Researcher: The target is an archaeal glutaredoxin: MTKKIKIYTLPWCPHCNSLKEYLKKNKHEFENINVEEDDEAAEDIIERTGQDGFPIIVIDDEVIIGFDANKIEELLNKDK

The starting antibody Fv, numbered sequentially along each chain, is: VH: EVQLQESGTELVKPGASVKISCKASGYTFTGVDYHWVKQRPEQGLEWIGYIDFEDGDTKYNEKFKVKATLTADQSSSTAYMQLNSLTSEDSAVYFCKRGRQNFGYDDYWGQGTTLTVSS VL: DIELTQSPSSLSASLGGKVTITCKASQDVSRFFGWYQHKPGKGPRLLIHYAKFLAPGIPSRFRGSGSGRDYSFSISNLEGGDIATYYCLQPRYDQTFGGGTKLEIK

Modelled complex:
Amino acid sequence: MTKKIKIYTLPWCPHCNSLKEYLKKNKHEFENINVEEDDEAAEDIIERTGQDGFPIIVIDDEVIIGFDANKIEELLNKDK
Amino acid sequence: EVQLQESGTELVKPGASVKISCKASGYTFTGVDYHWVKQRPEQGLEWIGYIDFEDGDTKYNEKFKVKATLTADQSSSTAYMQLNSLTSEDSAVYFCKRGRQNFGYDDYWGQGTTLTVSS
Amino acid sequence: DIELTQSPSSLSASLGGKVTITCKASQDVSRFFGWYQHKPGKGPRLLIHYAKFLAPGIPSRFRGSGSGRDYSFSISNLEGGDIATYYCLQPRYDQTFGGGTKLEIK
């Protein structure tokens, strides 16, 4: 079963753009949520994580704060 | 826990240069930026710039573009700020802080380095 | 360059009272906006992030609000430990601070 990747990003955030390029290069499908365009999603993820730094990556129910390629791959390969 | 330890208080003469260090310990996120902030007693806080700790990319407040040079040493987990051509206007407390360029929460600050420029 | 206009520059208030500080950004910052407390001899301390959320360990007598360009911060039930300078901050662009508000409590 392919794990679902959801990312919360800002268009002016360089690390968010690096994350998008990484996921595309490695052929990982993802849903992007632009938190400037969706106040409810922004408030929800900020409240959930207790912080407002971006990007935030959610793989199934696991949350990664910031772009960490090693941690992303670790979670994608978990239970394989 | 992340801790930032800055170099100690400096007393220097006008025209000199100084290099302030900020040593990080504890857990860090990949792609973390280190920011520098100037605090003068009657003028508040000013953002100087940041450095991306991993690739060395920098961005400066235009006011500090000539005054300050930011560098980093990954092997020692230390960020540096060099201030050139010192004048009395550079007398201040200088803070390093860890964080991403656009975060609002990740609040790790050094203890501050007091720089006094006098003859 | 985003400028933050913080008002007032100083305040004097009584123990147990309430104060309000405002900050206006030169551009819409979409609630990416924070408030800091700074005491001499210590590093600044984050109080409020994303305009309205308390930082960890900050009591609810501190409050923030606002959107767009207009942001507000208040402290209720003032204590002697609240004597400090308070700064607004926008981290969305090249980070900028407001001019600060010195709070004295009599």
């Amino acid at each position: 079963m392919t794990k679902k990747i959801k990312i919360y990003t800002l268009p002016w955030c360089p690390h968010c753009n690096s994350l998008k390029e990484y996921l595309k290069k490695n052929k990982h499908e993802f849903e992007n949520i632009n938190v400037e365009e969706d106040d409810e999603a922004a408030e929800d993820i900020i409240e959930r994580t207790g912080q407002d730094g971006f990007p935030i990556i959610v793989i199934d129910d696991e949350v990664i704060i910031g772009f960490d390629a090693n941690k992303i791959e670790e979670l994608l390969n978990k239970d394989k | 826990e992340v801790q930032l330890q800055e170099s100690g208080t400096e007393l220097v003469k006008p025209g000199a240069s100084v290099k302030i260090s900020c040593k990080a310990s504890g857990y860090t996120f990949t792609g973390v930026d280190y920011h520098w902030v100037k605090q003068r007693p009657e003028q508040g806080l000013e953002w100087i710039g940041y450095i991306d700790f991993e690739d060395g990319d920098t961005k400066y407040n235009e006011k500090f573009k000539v005054k300050a040079t930011l560098t980093a040493d990954q092997s020692s987990s230390t960020a540096y700020m060099q201030l050139n051509s010192l004048t009395s206007e550079d007398s201040a407390v200088y803070f390093c802080k860890r964080g991403r360029q656009n975060f609002g929460y990740d609040d790790y600050w050094g203890q501050g380095t007091t720089l006094t420029v006098s003859s | 360059d985003i400028e933050l206009t913080q008002s007032p520059s100083s305040l004097s208030a009584s123990l147990g009272g309430k104060v309000t500080i405002t900050c206006k950004a030169s551009q819409d910052v979409s609630r990416f906006f924070g408030w800091y407390q700074h005491k001499p001899g210590k590093g600044p301390r984050l109080l409020i992030h994303y305009a309205k959320f308390l930082a960890p360990g900050i009591p609810s007598r501190f409050r923030g609000s606002g959107s767009g360009r207009d942001y507000s911060f208040s402290i209720s039930n003032l204590e002697g430990g609240d004597i400090a300078t308070y700064y607004c901050l926008q981290p969305r662009y090249d980070q900028t601070f407001g001019g600060g508000t010195k709070l004295e409590i009599k």

Modeller: All structures and binding effects here are computed predictions, with no experimental measurements behind them.

Researcher: Take HC Phe29→Tyr, Asn102→Phe and Tyr105→Ala with LC Tyr50→Asn. LC Tyr50, in CDR-L2, rests against target Ile46 and Asp52 and makes a backbone hydrogen bond with the latter. The HC residues graze the target at most. What happens?

Modeller: This mutant is predicted to weaken binding sharply, and no reliable pose emerges. Asparagine probably covers the hydrophobic Ile46 poorly, though the other replacements may contribute.

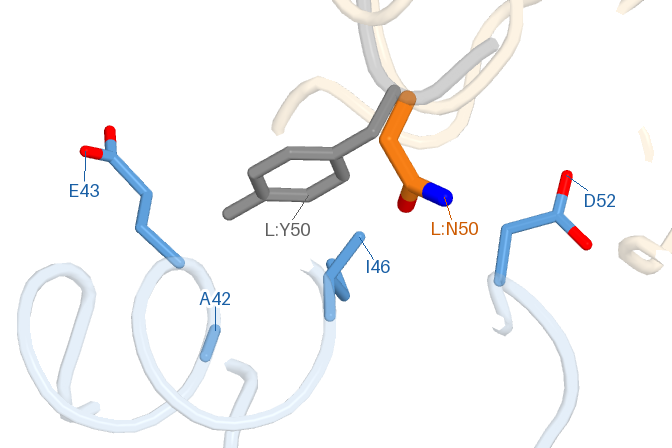
LC Tyr50→Asn near target Ile46 and Asp52, with the old side chain gray, the new one orange and target residues blue. Only one of the repeated predictions is pictured each time, with dashes for its possible hydrogen bonds; the discussion ignores those that don't recur across predictions.

Researcher: What about HC Gly104→Ser and Asp106→Ile with LC Ser30→Thr and Pro91→Val? Gly104, in CDR-H3, bonds through its backbone to target Asp52, Ser30 brushes target Glu36, and the others make no lasting contact.

Modeller: Together they are predicted to strengthen binding, and become the baseline. HC Ser104 hydrogen-bonds to target Asp52, and HC Ile106 lies against target Gln51. LC Thr30 packs against and hydrogen-bonds to target Glu36, while LC Val91 stays clear. Offering hydroxyls to carboxylates and removing a negative charge plausibly suit this acidic surface.

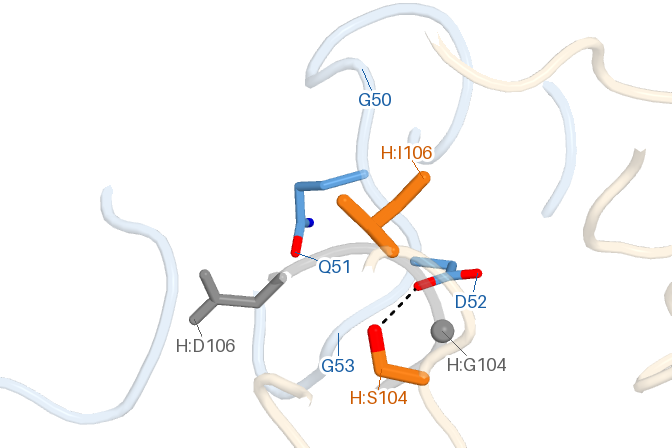
HC Gly104→Ser and Asp106→Ile beside target Gln51 and Asp52.

Researcher: Consider HC Phe103→Pro and Tyr105→Leu with LC Phe32→Trp and Tyr50→Ile. Phe103 covers target Leu10, Trp12, Cys13 and Phe54, and Tyr105 has a backbone bond to target Asp52. Phe32 meets target Leu10 and Trp12, and Tyr50 the helix at Ala42 and Ile46.

Modeller: Binding is predicted to weaken greatly, and the pose moves. HC Pro103 keeps only target Trp12, LC Ile50 leaves the helix, and LC Arg31 loses its salt bridge to target Glu43. LC Trp32 reaches more of the target, but apparently cannot offset the disruption.

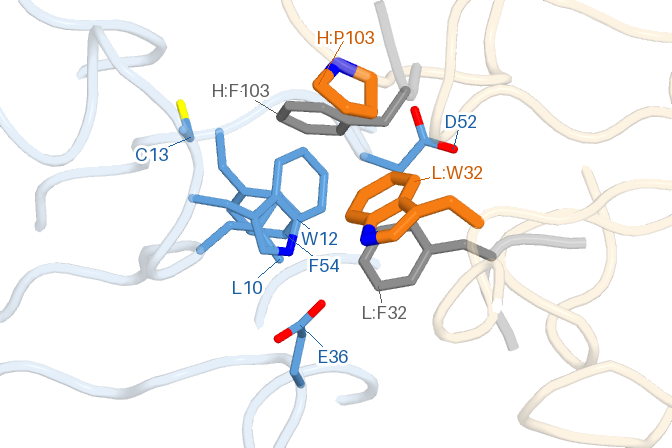
LC Phe32→Trp and HC Phe103→Pro around target Leu10, Trp12 and Phe54.

Researcher: Suppose we combine HC Arg100→Ile and Phe103→Tyr with LC Thr30→Ile and Phe32→Ile. Arg100 hydrogen-bonds to target Gln51 and leans on Gly53 and Ile65. Phe103 and Phe32 share the target's Trp12 loop, and Thr30 bonds to target Glu36.

Modeller: That is predicted to weaken binding considerably. HC Ile100 and Tyr103 only skim the target, LC Ile30 has no hydroxyl for target Glu36, and LC Ile32 retains just target Leu10. The loss is probably shared among several replacements.

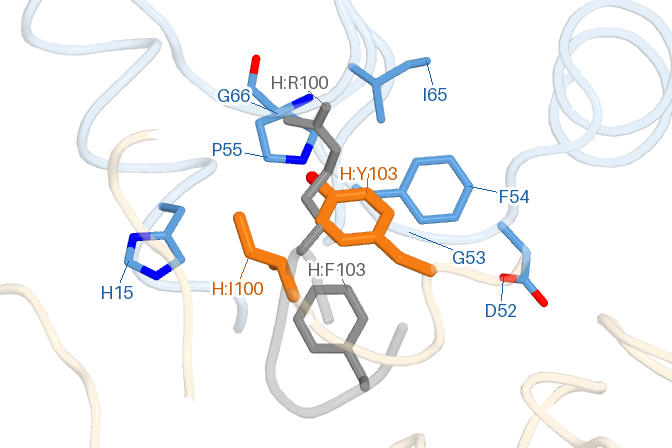
HC Phe103→Tyr and Arg100→Ile near target Gly53, Phe54 and Ile65, with the old binder laid onto the new pose.

Researcher: How about HC Ile106→Phe with LC Phe32→Ile, Lys52→Arg and Arg92→Ser? Ile106 touches target Gln51, and Phe32 target Leu10 and Trp12. Lys52 pairs with target Glu43, while Arg92, in CDR-L3, pairs with target Glu36 and lies against Trp12.

Modeller: The combination is predicted to weaken binding by a wide margin. HC Phe106 and LC Arg52 keep their partners, but LC Ser92 forfeits the salt bridge. LC Ile32 and HC Phe103 let go of target Trp12, and LC Thr30 loses its hydrogen bond. The damage seems concentrated around target Trp12 and Glu36.

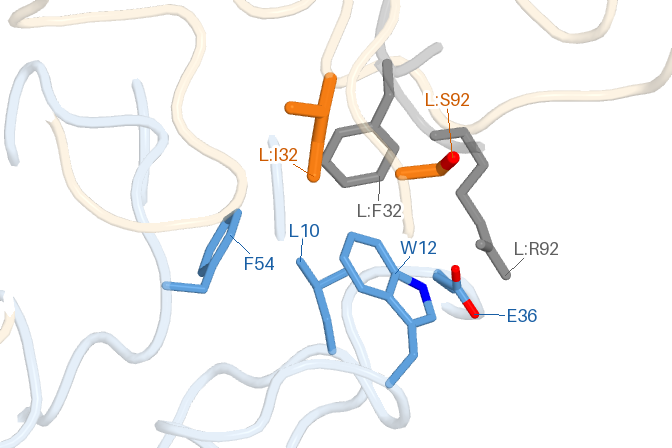
LC Phe32→Ile and Arg92→Ser by target Leu10, Trp12 and Glu36.

Researcher: And HC Phe103→Tyr with Tyr105→Asn? Phe103 sits against target Leu10, Trp12, Cys13 and Phe54, and Tyr105 bonds through its backbone to target Asp52.

Modeller: This pair is predicted to strengthen binding, so it becomes the baseline. HC Tyr103 keeps the packing around target Trp12 and adds a hydrogen bond to the target's Phe54 backbone. HC Asn105 hardly reaches target Asp52, but HC Ile106 now does. The added hydroxyl may help, although the same tyrosine fared poorly in other company.

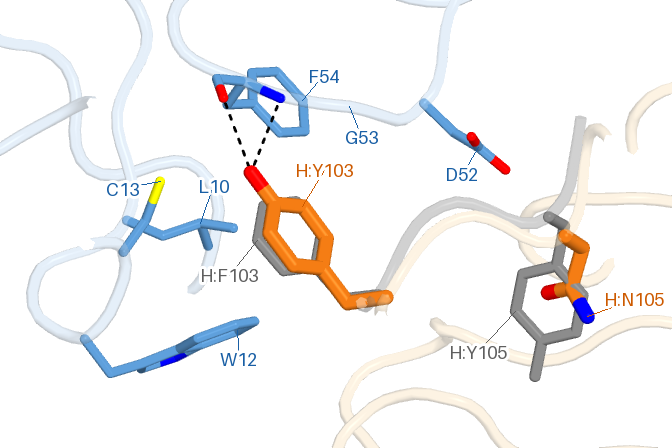
HC Phe103→Tyr and Tyr105→Asn with target Trp12, Asp52 and Phe54.

Researcher: What follows from HC Tyr103→Asn and Ser104→Thr? Tyr103 has that packing and backbone bond, and Ser104 hydrogen-bonds to target Asp52.

Modeller: Predicted binding is essentially unchanged, and the baseline stays. HC Asn103 disengages, while HC Thr104 keeps the hydrogen bond and adds packing. The antibody's own HC Asp52 also bonds to target His15. Such gains may compensate, so the ring at HC 103 appears dispensable in this setting.

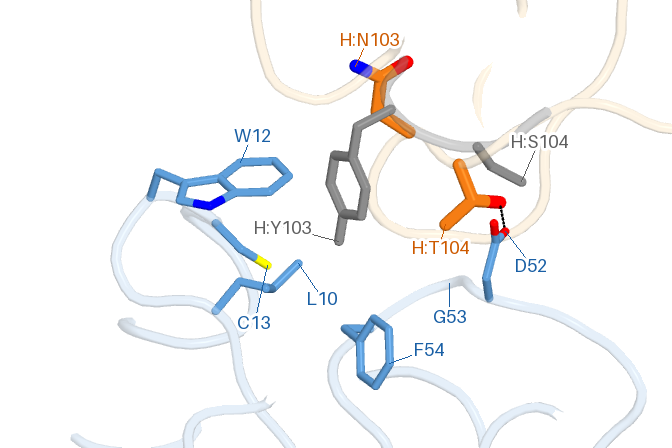
HC Tyr103→Asn and Ser104→Thr near target Trp12, Asp52 and Phe54.

Researcher: Take HC Asn105→Ser with LC Arg31→Tyr. Asn105 grazes target Asp52, and Arg31, in CDR-L1, forms salt bridges with Asp39 and Glu43 on the target's helix.

Modeller: These replacements are predicted to weaken binding. HC Ser105 gains hydrogen bonds to target Asp52, but LC Tyr31 engages only target Asp39. A neutral ring is probably a poor substitute for a positive charge between carboxylates.

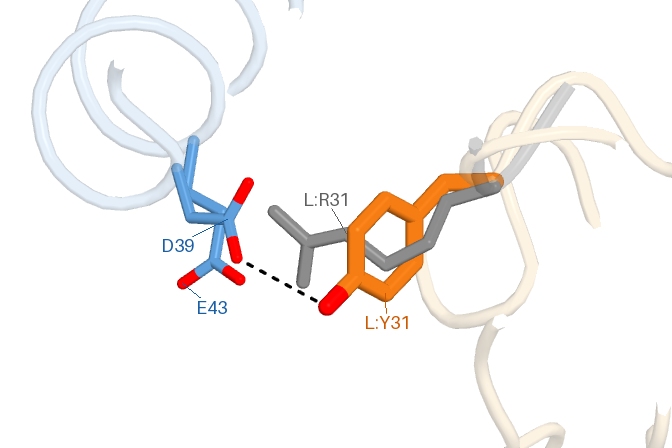
LC Arg31→Tyr facing target Asp39 and Glu43.

Researcher: What about HC Arg100→Ile with LC Tyr93→Gly? Arg100 bonds to the target's Gly53 backbone and packs against Ile65. Tyr93 has no persistent contact.

Modeller: Here binding is predicted to weaken. HC Ile100 still meets target Ile65 but has no side-chain donor for Gly53, and neighbouring HC Gln101 loses its bond to the target's Phe54 backbone. Arginine may steady this stretch, though LC Gly93, still out of contact, could loosen its own loop.

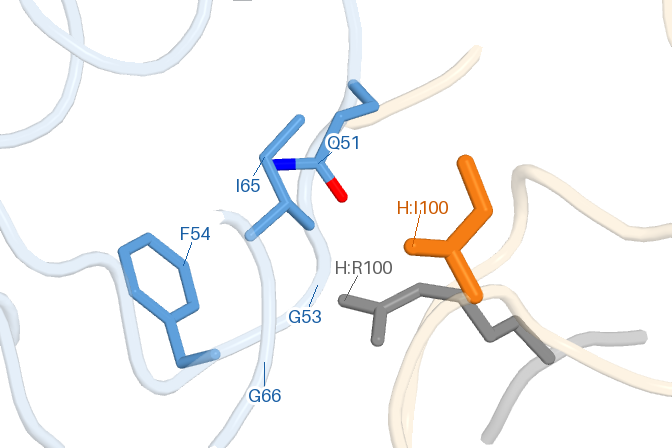
HC Arg100→Ile beside target Gly53 and Ile65.

Researcher: Consider HC Tyr103→Phe and Asn105→His with LC Thr30→Ser and Arg92→Leu. Tyr103 spans the target's Trp12 loop and Phe54 backbone, and Asn105 skims target Asp52. Thr30 and Arg92 both hold target Glu36, with Arg92 also against Trp12.

Modeller: The mutant is predicted to weaken binding severely. HC Phe103 keeps most of the packing without the hydrogen bond, and HC His105 gains a backbone bond to target Asp52. LC Leu92 detaches and LC Ser30 scarcely reaches target Glu36. Abandoning that carboxylate is a likely cost.

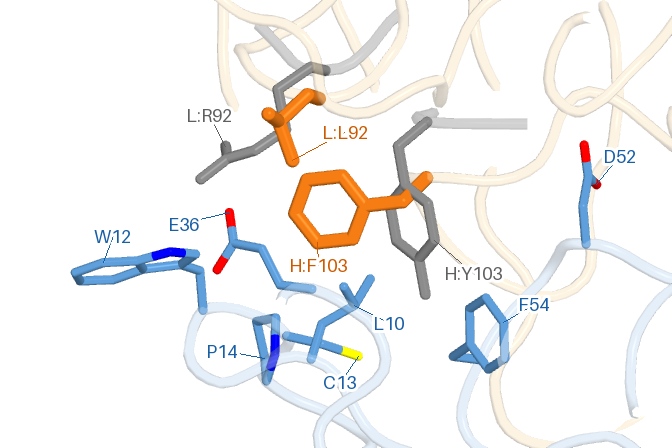
HC Tyr103→Phe and LC Arg92→Leu around target Trp12, Glu36 and Phe54.

Researcher: And HC Tyr103→Phe with LC Phe32→Thr? Both old rings lie against target Leu10 and Trp12, and both also engage target Phe54.

Modeller: This is predicted to weaken binding markedly. LC Thr32 makes no stable contact, and HC Phe103 retains only target Trp12. Threonine is probably too short and polar for this hydrophobic patch, although the missing tyrosine hydroxyl may also count.

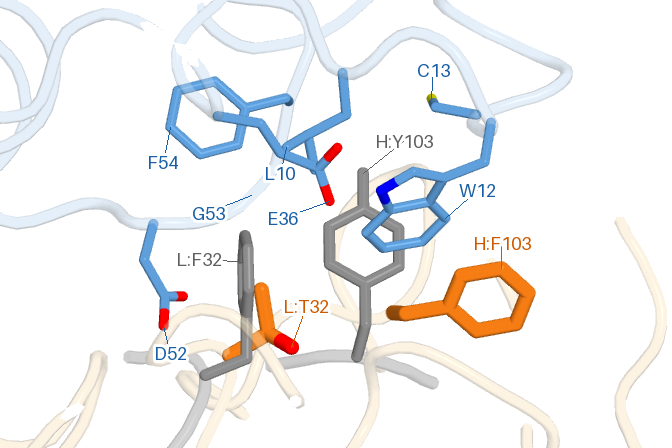
HC Tyr103→Phe and LC Phe32→Thr near target Leu10, Trp12 and Phe54.

Researcher: Suppose HC Ser104→Thr comes with LC Tyr50→Glu. Ser104 bonds to target Asp52, while Tyr50 covers target Ala42, Ile46 and Asp52.

Modeller: The pair is predicted to weaken binding drastically, leaving no trustworthy pose. HC Thr104 is tolerated in an earlier mutant, so suspicion falls on LC Glu50, which would put negative charge beside target Asp52 and remove hydrophobic cover from the helix.

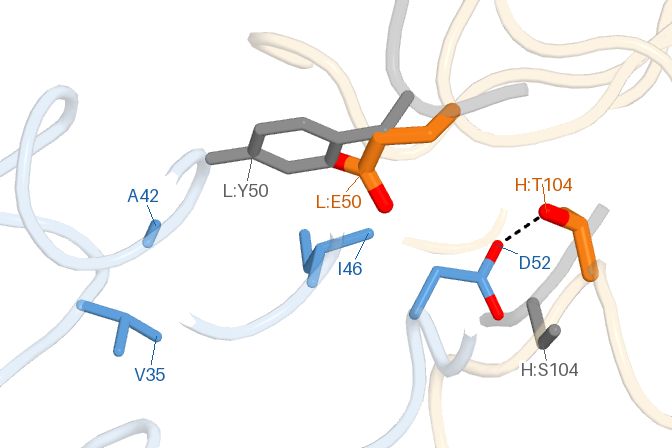
LC Tyr50→Glu and HC Ser104→Thr by target Ala42, Ile46 and Asp52.

Researcher: How do HC Ser104→Val and LC Arg92→Lys fare? Ser104 donates a hydrogen bond to target Asp52, and Arg92 holds target Trp12 and Glu36.

Modeller: They are predicted to weaken binding. LC Lys92 preserves both the packing and the salt bridge, whereas HC Val104 only brushes target Asp52 and nearby CDR-H3 contacts rearrange. Valine resembles threonine without its hydroxyl, which suggests that group matters, though lysine may carry a cost too.

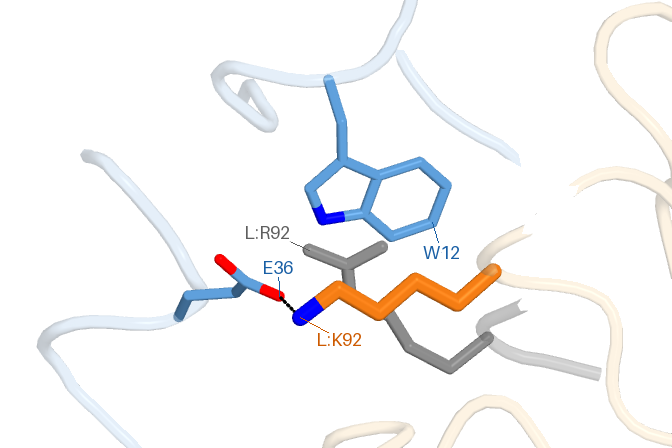
LC Arg92→Lys with target Trp12 and Glu36.

Researcher: Take HC Gln101→Asp, Tyr103→Phe and Asn105→Tyr with LC His49→Ser. Gln101 and Tyr103 bond to the target's Phe54 backbone, and Tyr103 also covers its Trp12 loop. Asn105 grazes target Asp52, which framework residue His49 packs against and bonds to.

Modeller: Binding is predicted to weaken with this set. HC Asp101 moves to target Cys13, HC Phe103 largely withdraws, and HC Tyr105 settles on target Gly50 and Gln51. LC Ser49 keeps its bond to target Asp52, but HC Ser104 does not. The new packing apparently fails to repay the lost hydrogen bonds.

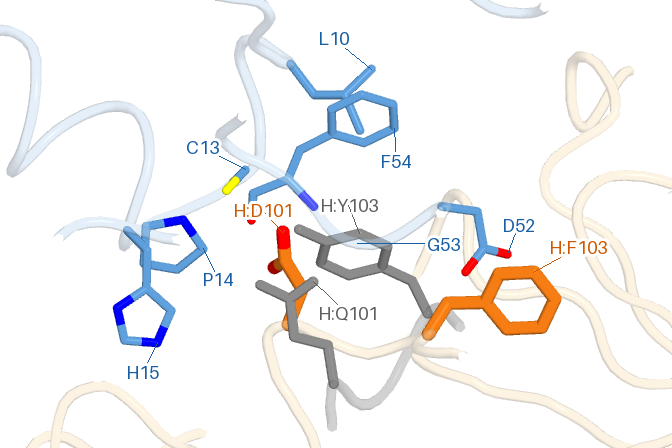
HC Tyr103→Phe and Gln101→Asp near target Cys13, Gly53 and Phe54.

Researcher: What about LC Phe32→Leu and Asp94→Ser? Phe32 contacts target Leu10, Trp12 and Phe54, while Asp94 has no regular partner.

Modeller: This mutant is predicted to strengthen binding and becomes the baseline. LC Leu32 touches only target Trp12, and LC Ser94 remains free. HC Gln101 gains packing against target Phe54 and a bond to the Pro55 backbone, although HC Arg100 and Tyr103 shed some contacts. Leucine may give CDR-H3 room while still reaching target Trp12, which isoleucine and threonine miss. Removing an acid could also help, and the effects cannot be separated.

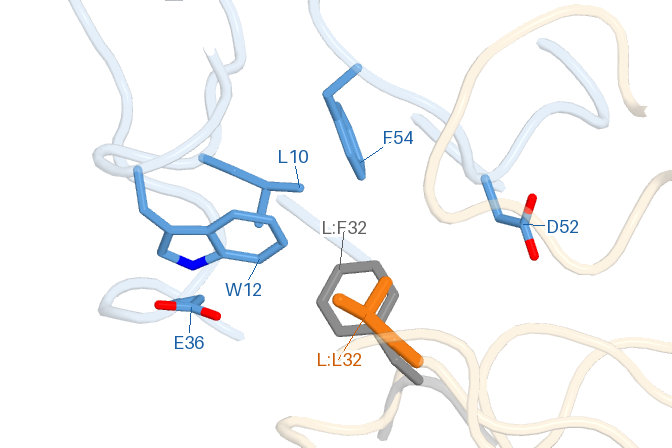
LC Phe32→Leu beside target Leu10, Trp12 and Phe54.

Researcher: And HC Phe29→Asp with Tyr103→Leu? Phe29, in CDR-H1, has no sustained target contact, and Tyr103 now rests on target Trp12 and Cys13.

Modeller: That is predicted to weaken binding. HC Leu103 keeps both partners, while HC Gln101 trades target Gly53 and Pro55 for His15. The contacts give no clear explanation, and an aspartate might unsettle CDR-H1.

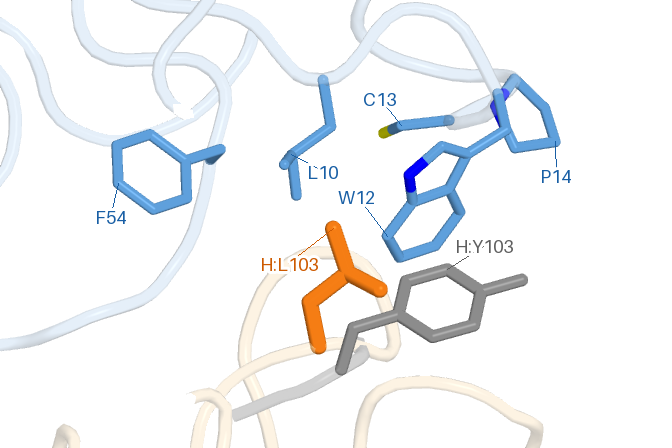
HC Tyr103→Leu by target Trp12 and Cys13.

Researcher: Which design comes out best overall?

Modeller: The baseline carrying HC Phe103→Tyr, Gly104→Ser, Tyr105→Asn and Asp106→Ile with LC Ser30→Thr, Phe32→Leu, Pro91→Val and Asp94→Ser. It is predicted to bind far more strongly than the start, with a confidently modelled interface.

Its sequence is: VH: EVQLQESGTELVKPGASVKISCKASGYTFTGVDYHWVKQRPEQGLEWIGYIDFEDGDTKYNEKFKVKATLTADQSSSTAYMQLNSLTSEDSAVYFCKRGRQNYSNIDYWGQGTTLTVSS VL: DIELTQSPSSLSASLGGKVTITCKASQDVTRLFGWYQHKPGKGPRLLIHYAKFLAPGIPSRFRGSGSGRDYSFSISNLEGGDIATYYCLQVRYSQTFGGGTKLEIK

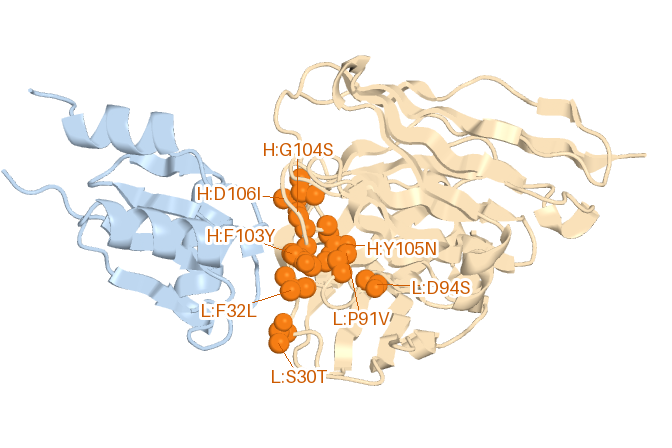
The whole final complex, with the target pale blue, the binder pale orange and side chains that differ from the start as orange spheres.

Researcher: What does this target want from a binder?

Modeller: The predictions favor positive charges and hydrogen-bond donors facing its acids. LC Arg31 and Lys52 serve the target's Asp39 and Glu43 region, LC Arg92 and Thr30 hold target Glu36, and LC His49 joins a small hydroxyl side chain at HC 104 on target Asp52. HC Gln101 bonds to the backbone of target Phe54 and Pro55, with HC Arg100 against Ile65 and HC Ile106 against Gln51.

They also favor hydrophobic cover: aromatic LC Tyr50 and Phe53 over target Ile46, and LC Leu32 and HC Tyr103 at target Trp12, though HC 103 shows some latitude.

They argue against replacing LC Tyr50, especially with an acid, removing the charge at LC 31 or 92, putting isoleucine at HC 100, or dropping the hydroxyl at HC 104. Isoleucine, threonine and tryptophan at LC 32 also look unfavorable. Every mutant combines replacements, so each preference for a single position remains an inference.